Client: The target is a bacterial anti-sigma factor antagonist: MEMTILRRNDRNGVVVAFLKGIVDGESAQMFEKKIIDLIAQEDKFFIINMSETEYITSAGLRSFLVIGKLLRGRRGRIAVSNFNESVGEVFKMMNFDSLFAMYTTEEEALGAICSPGPETTVY

My starting design is a 92-residue minibinder: SEQEQRLRRILRFLLRQLEMVIEKDRDEQIREVRGMLSQARAVFEEGDFDDSELSRRVRYVFERIERILERRDENIADDLENVIRYIERLLQ

Predicted complex (target, then binder):
Amino acid sequence: MEMTILRRNDRNGVVVAFLKGIVDGESAQMFEKKIIDLIAQEDKFFIINMSETEYITSAGLRSFLVIGKLLRGRRGRIAVSNFNESVGEVFKMMNFDSLFAMYTTEEEALGAICSPGPETTVY
Amino acid sequence: SEQEQRLRRILRFLLRQLEMVIEKDRDEQIREVRGMLSQARAVFEEGDFDDSELSRRVRYVFERIERILERRDENIADDLENVIRYIERLLQ
Repeated sequence: MEMTILRRNDRNGVVVAFLKGIVDGESAQMFEKKIIDLIAQEDKFFIINMSETEYITSAGLRSFLVIGKLLRGRRGRIAVSNFNESVGEVFKMMNFDSLFAMYTTEEEALGAICSPGPETTVY
Repeated sequence: SEQEQRLRRILRFLLRQLEMVIEKDRDEQIREVRGMLSQARAVFEEGDFDDSELSRRVRYVFERIERILERRDENIADDLENVIRYIERLLQ
């Protein structure tokens, strides 16, 4: 799994993380640690762009939950975008659509994060 | 039915996760299998499923996996493959 971090300074400094490949055991830990480090550096608004994510395992799902809980305590937000059908099926099984804000495209996620309003999701 | 689709989704989740974990070492197999069982069982129990034959088969799969984890065998891969084959039959 490869991960790329991009900061959208033109969009209020939102952090966009790109996850390429399969988010499993070791790669889930790398993803989790990287995001936690960014949160410790005061980043609060994240979009996880999954356009190149092939699949996600139980370890990856757990990392999302850890990150979501940490951001909630910091008044941050996390959104997910561009996931494929296989990842979407896993998210639906886990009821992630009630936990995380999900969008078809990164631009939709950016618009939602940059336009303040009440979120109906837990994280 | 909607309940049937949701139960089949749980089974497909377990199947794909087990297929990926078969190639891992024993310690990682145990960690991943424990994680996937916990996640799937929570979804099943929160789902308020009717008592159907498929729902009973899903519960049997959970119990089979739990026994594999409890036995502490040095090699659990063969047992996990048996569970994979069982799930495949349920999904036919």

Where do they meet?

Consultant: The binder's first two helices cover a patch of target helices bearing Leu61, Val90, Met93 and Met94, with Glu89 and Lys92 alongside. The site extends past Ser58 to target loops carrying Ile22, Asp24, Tyr55 and Thr57. None of these binders has been made or assayed, so every structure and outcome is a prediction. Each candidate is compared with the reference, the leading design at that point, initially your starting sequence.

Client: What happens with glutamate 28 to tyrosine?

Consultant: It ranks lower. Glu28, on the binder's second helix, only grazes target Gly25, and with tyrosine the complex cannot be modelled reliably. So faint an original contact does little to explain the drop.

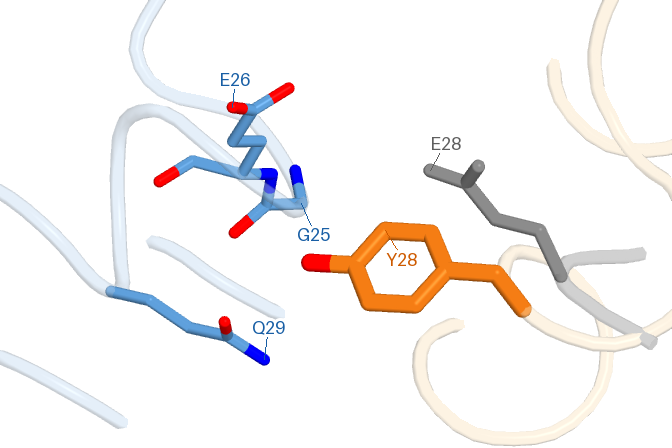
Glutamate 28 to tyrosine, overlaid on the reference pose near target Gly25, Glu26 and Gln29, with the old side chain gray, the new one orange and target residues blue. Here and below, any dashes link polar atoms that lie close in one sampled model; the description keeps to bonds found in a majority of the models.

Client: And arginine 6 to glutamine, with glutamine 39 to phenylalanine?

Consultant: This candidate ranks higher and becomes the reference. On the first helix, Arg6 has no lasting contact, whereas Gln6 lies against target Met93 and hydrogen-bonds to its backbone. On the second, Phe39 gives up glutamine's hydrogen bond to the target's Ser58 backbone, stays against Ser58, Leu61 and Met94, and also reaches Arg62 and Leu65. An aromatic ring plausibly suits that greasy surface, though either swap could supply the gain.

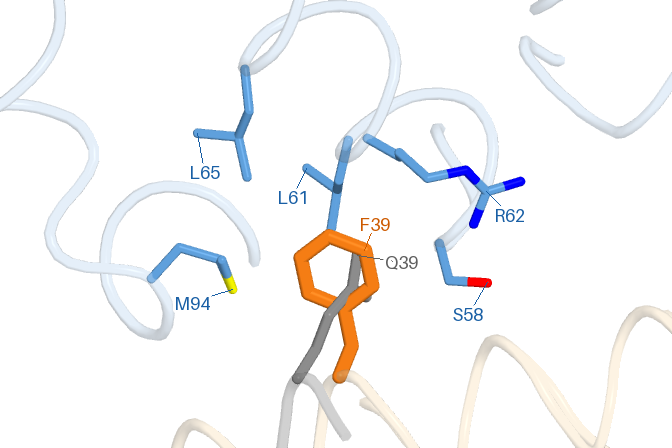
Glutamine 39 to phenylalanine, with target Ser58, Leu61, Arg62, Leu65 and Met94.

Client: What about valine 43 to tryptophan?

Consultant: That ranks far lower. Val43, on the second helix, rests on target Met93. Tryptophan meets Leu65 and Met94 instead, the binder shifts, and its Gln6 loses the backbone hydrogen bond. The large ring probably cannot fit the original arrangement.

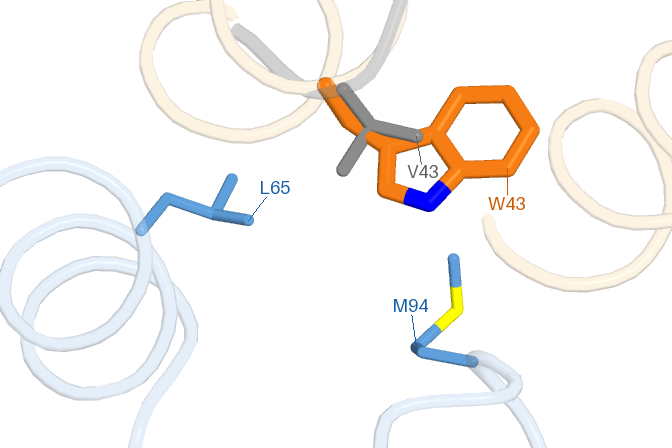
Valine 43 to tryptophan in the new pose, with target Leu65 and Met94.

Client: Suppose we change arginine 9 to aspartate.

Consultant: The candidate ranks much lower. Arg9, on the first helix, lies along target Lys92 and Met93 despite sharing the lysine's positive charge. Reversing that charge sounds attractive, yet no dependable binding mode emerges. Aspartate may be too short to replace arginine's contacts, and nearby target Glu89 could repel it.

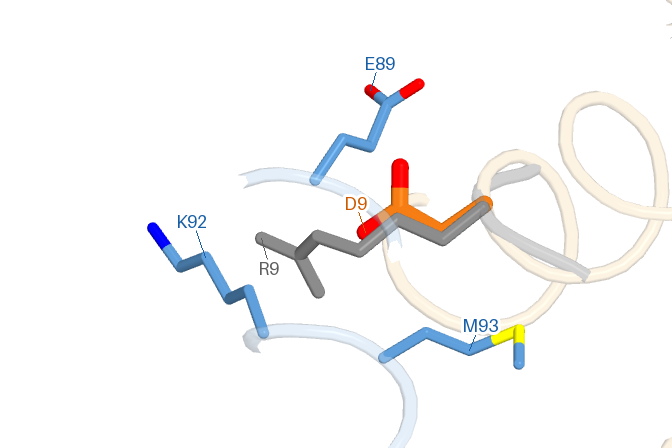
Arginine 9 to aspartate, overlaid on the reference pose beside target Glu89, Lys92 and Met93.

Client: How do phenylalanine 13 to methionine and phenylalanine 39 to tyrosine fare together?

Consultant: They rank far lower. Phe13, on the first helix, nestles among target Leu61, Val90 and Met93, while methionine touches only Met94. Tyr39 leaves target Ser58 and Arg62, reaches Leu99 and hydrogen-bonds to the Met94 backbone. The whole binder moves, suggesting that one or both phenylalanines help set its position.

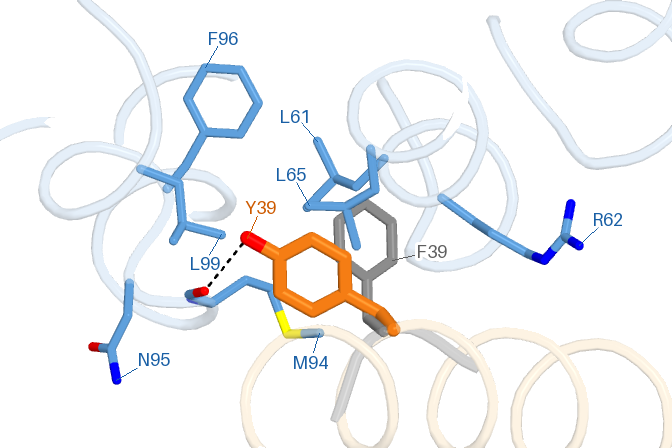
Phenylalanine 39 to tyrosine in the new pose, with target Leu61, Leu65, Met94 and Leu99.

Client: Take glutamine 17 to tyrosine, plus lysine 24 to alanine.

Consultant: This pair ranks far below the reference. Gln17, on the first helix, hydrogen-bonds to target Tyr55 and the backbone of Ile56 and Ser58. Lys24, in the binder's loop, forms a salt bridge with target Asp24. With both replaced, the binder's placement is uncertain, and I cannot divide the blame.

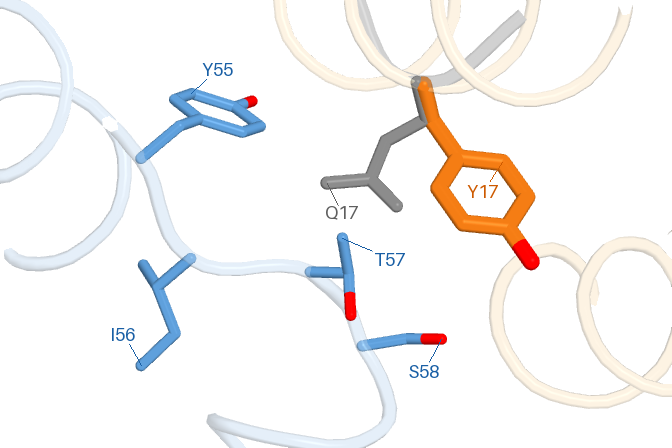
Glutamine 17 to tyrosine, overlaid on the reference pose by target Tyr55, Ile56, Thr57 and Ser58.

Client: And lysine 24 to asparagine alone?

Consultant: It probably ranks lower, so the reference stands. Asparagine is shorter and uncharged, and the salt bridge to target Asp24 gives way to no persistent contact, which could account for a loss.

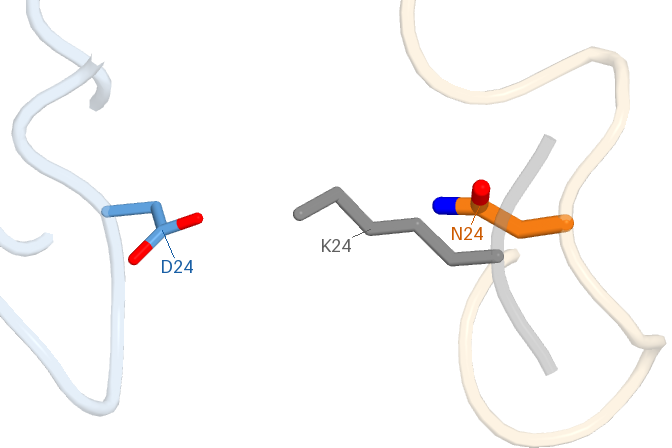
Lysine 24 to asparagine, with target Asp24.

Client: What does valine 43 to alanine do?

Consultant: It ranks far higher, and we carry it forward. Alanine still touches target Met93, while binder Glu32, further back along the second helix, gains hydrogen bonds to target Thr57 and Ser58. My inference is that the smaller side chain lets this helix settle more snugly.

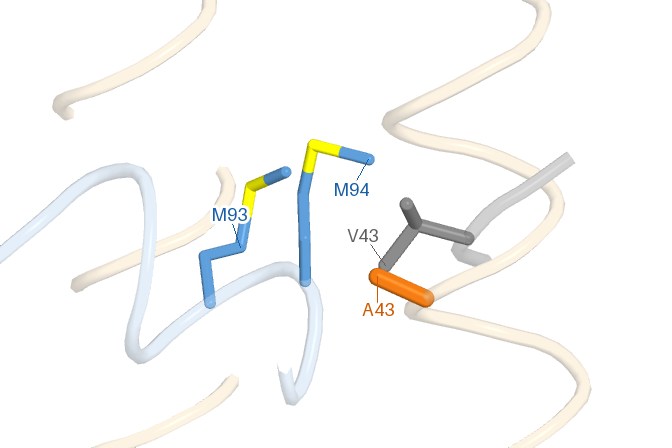
Valine 43 to alanine, with target Met93 and Met94.

Client: How does lysine 24 to asparagine behave on this reference?

Consultant: Here it ranks much lower. The bridge to target Asp24 disappears again. Binder Phe13 also loses target Leu61, and binder Arg16 loses target Tyr55, although binder Met36 picks up contacts. The salt bridge may help hold the first helix in place.

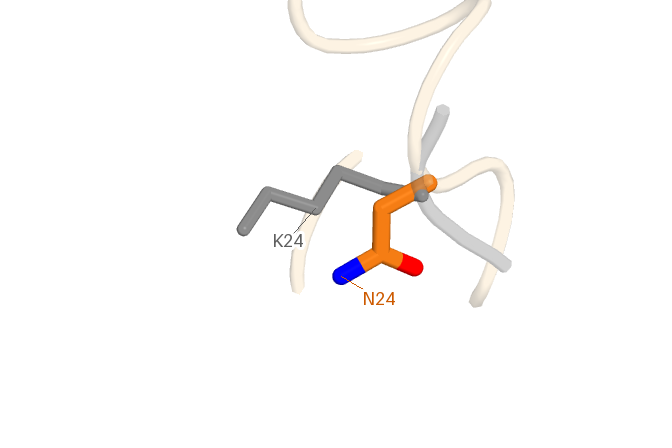
Lysine 24 to asparagine, with the old binder overlaid on the new pose.

Client: What about glutamine 17 to serine?

Consultant: It ranks about level, and we keep glutamine. Serine only brushes target Tyr55, giving up the contact with Thr57 and the hydrogen bonds to the Ile56 and Ser58 backbone. Those bonds look important, but apparently the design can do without them.

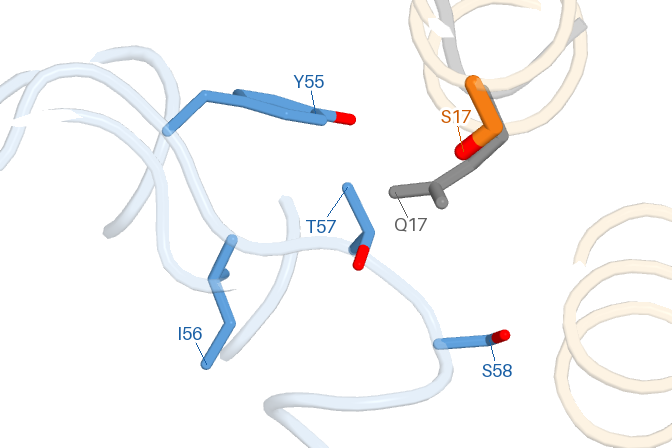
Glutamine 17 to serine, with target Tyr55, Ile56, Thr57 and Ser58.

Client: And glutamine 17 to isoleucine?

Consultant: That one ranks far lower, and the model finds no convincing placement. Since serine is tolerated, the missing hydrogen bonds alone are an unlikely cause. A branched, nonpolar side chain may crowd the target's polar backbone around Thr57.

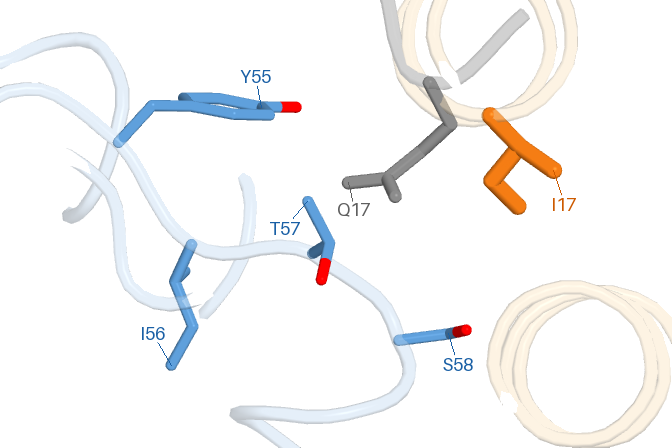
Glutamine 17 to isoleucine, overlaid on the reference pose by target Tyr55 through Ser58.

Client: Consider phenylalanine 13 to isoleucine with glutamate 32 to asparagine.

Consultant: Together they rank much lower. They replace the ring that sits among target Leu61, Val90 and Met93, and the carboxylate side chain in the hydrogen-bond network around target Thr57 and Ser58. No trustworthy complex results, and either swap might be responsible.

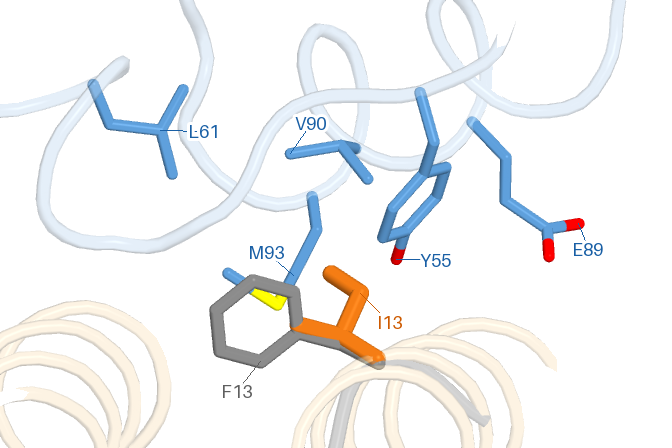
Phenylalanine 13 to isoleucine, overlaid on the reference pose near target Leu61, Val90 and Met93.

Client: What of glutamine 17 to phenylalanine, with lysine 24 to alanine?

Consultant: The candidate ranks far lower, with its docking unresolved. A ring at binder position 17 may crowd the target backbone, as I suspect isoleucine does. But alanine also removes the bridge to target Asp24, so the ring cannot be judged separately.

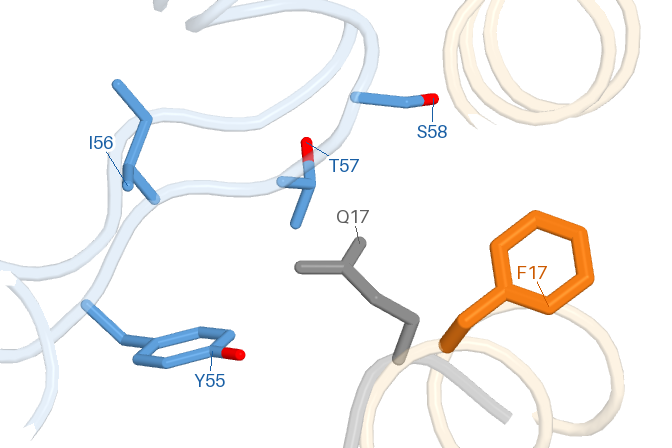
Glutamine 17 to phenylalanine, overlaid on the reference pose by target Tyr55 through Ser58.

Client: How about arginine 9 to tyrosine?

Consultant: It ranks a long way lower. Arg9 now spans target Glu89, Lys92 and Met93, but tyrosine retains only Glu89, and binder Gln6 loses its hydrogen bond to Met93. As with aspartate, arginine's long, flexible reach seems worth more than relief from like charges.

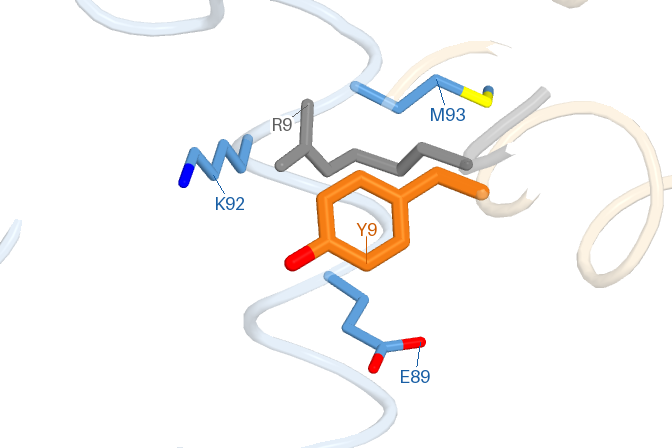
Arginine 9 to tyrosine, with target Glu89, Lys92 and Met93.

Client: And isoleucine 10 to valine, alongside methionine 36 to glutamine?

Consultant: Those rank far lower. Position 10, on the first helix, touches target Met93 either way, and position 36, on the second, still just skims target Ser58. The contacts do not explain this result.

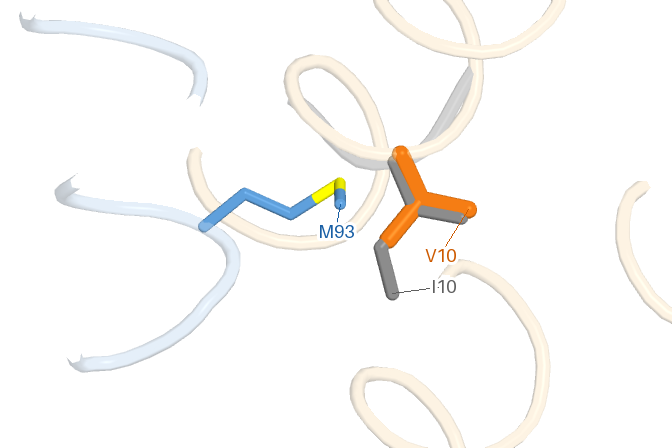
Isoleucine 10 to valine, with target Met93.

Client: What happens with alanine 43 to isoleucine?

Consultant: It ranks lower. Isoleucine reaches target Met94 as well as Met93, but binder Glu32 loses hydrogen bonds to target Thr57 and Ser58. Taken with valine and tryptophan, this suggests that bulk here holds the second helix away from its preferred seat.

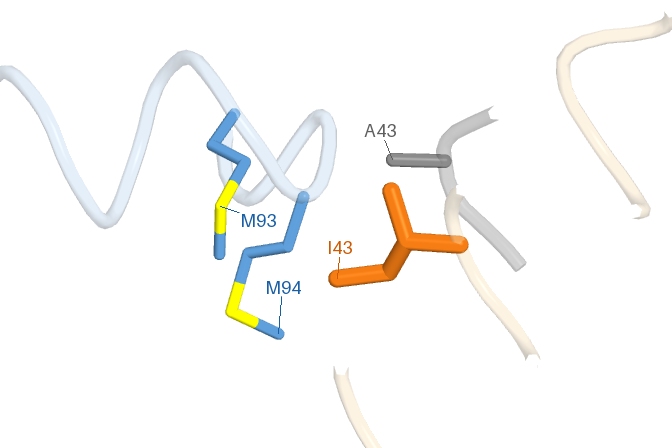
Alanine 43 to isoleucine, with target Met93 and Met94.

Client: Suppose we pair arginine 16 to phenylalanine with methionine 36 to asparagine.

Consultant: That candidate ranks much lower and has no well-defined binding mode. Arg16, on the first helix, leans on target Tyr55, while Met36 hardly meets target Ser58. Losing the arginine could matter, but asparagine also tends to weaken helices, and neither swap is seen alone.

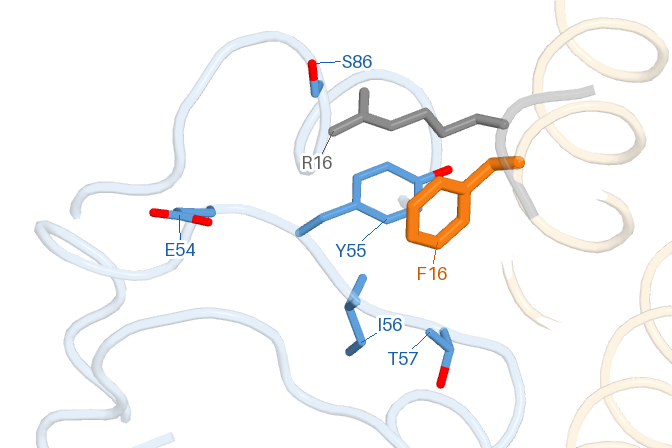
Arginine 16 to phenylalanine, overlaid on the reference pose near target Glu54 and Tyr55.

Client: What does methionine 20 to isoleucine give?

Consultant: It ranks higher and takes over as the reference. Both side chains, late in the first helix, touch target Ile22, Tyr55 and Thr57. Binder Arg16 gains a salt bridge to target Glu54, and binder Glu32 a hydrogen bond to the target's Ala59 backbone, while binder Phe39 lets go of Arg62. The stiffer isoleucine may seat this end more precisely.

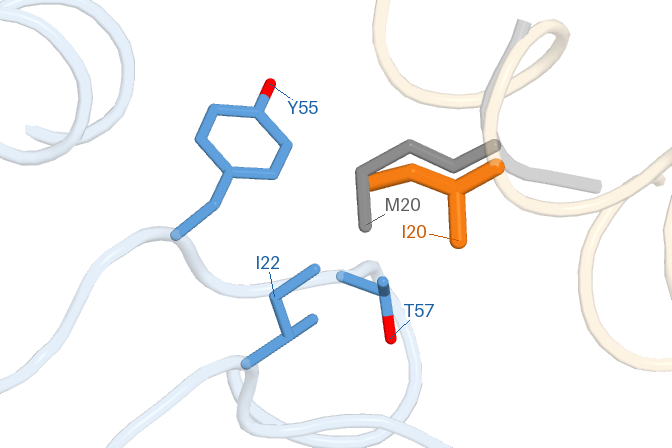
Methionine 20 to isoleucine, with target Ile22, Tyr55 and Thr57.

Client: And isoleucine 10 to leucine, with glutamate 28 to methionine?

Consultant: The pair ranks far lower. Leu10 keeps target Met93, and Met28 settles against target Gly25 and Glu26. However, binder Gln6 loses its hydrogen bond, and binder Arg9 leaves Lys92 and Met93 while forming a salt bridge with Glu89. The new contacts seem not to repay that disturbance, whichever swap causes it.

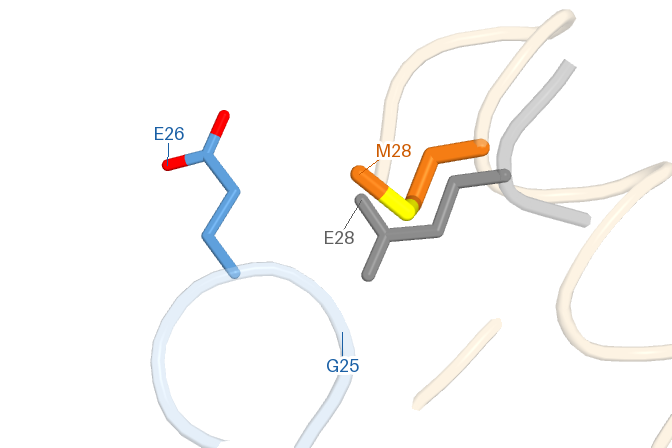
Glutamate 28 to methionine, with target Gly25 and Glu26.

Client: Which design comes out on top?

Consultant: The one combining arginine 6 to glutamine, methionine 20 to isoleucine, glutamine 39 to phenylalanine and valine 43 to alanine. It ranks far higher than the start, with a confidently predicted interface.

Its sequence is: SEQEQQLRRILRFLLRQLEIVIEKDRDEQIREVRGMLSFARAAFEEGDFDDSELSRRVRYVFERIERILERRDENIADDLENVIRYIERLLQ

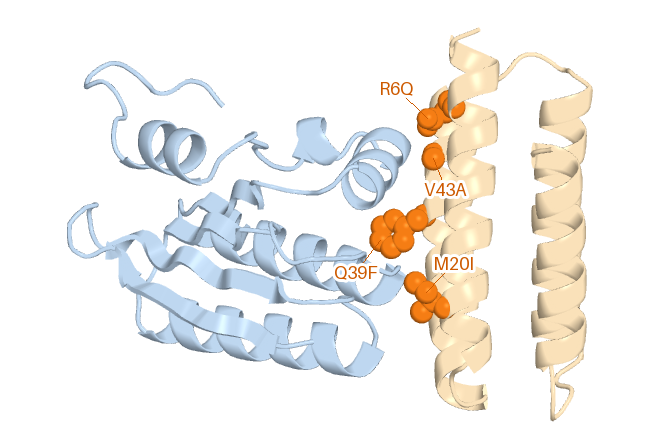
The final complex, with the target pale blue, the binder pale orange and side chains differing from the start as orange spheres.

Client: So what does this target want from a binder?

Consultant: The predictions favor nonpolar cover for the target's Leu61, Val90, Met93 and Met94, supplied here by binder Ile10, Phe13 and Phe39, with a small alanine at 43. They also favor isoleucine at binder position 20, against target Ile22, Tyr55 and Thr57.

Around that core, they favor keeping binder Lys24 opposite target Asp24 and the long Arg9 beside target Lys92. The leading model also pairs binder Arg12 with target Glu89 and binder Arg16 with target Glu54, while binder Gln6 bonds to the Met93 backbone and binder Glu32 to Thr57 and Ser58, though their separate contributions are unresolved. Binder position 17 accepts glutamine or serine.

The predictions argue against bulk at binder position 43, large nonpolar side chains at 17, tyrosine at 28, aspartate or tyrosine at 9, and losing the positive charge at 24. Changes at 10 and 13 also warrant caution, although they appear only in paired swaps.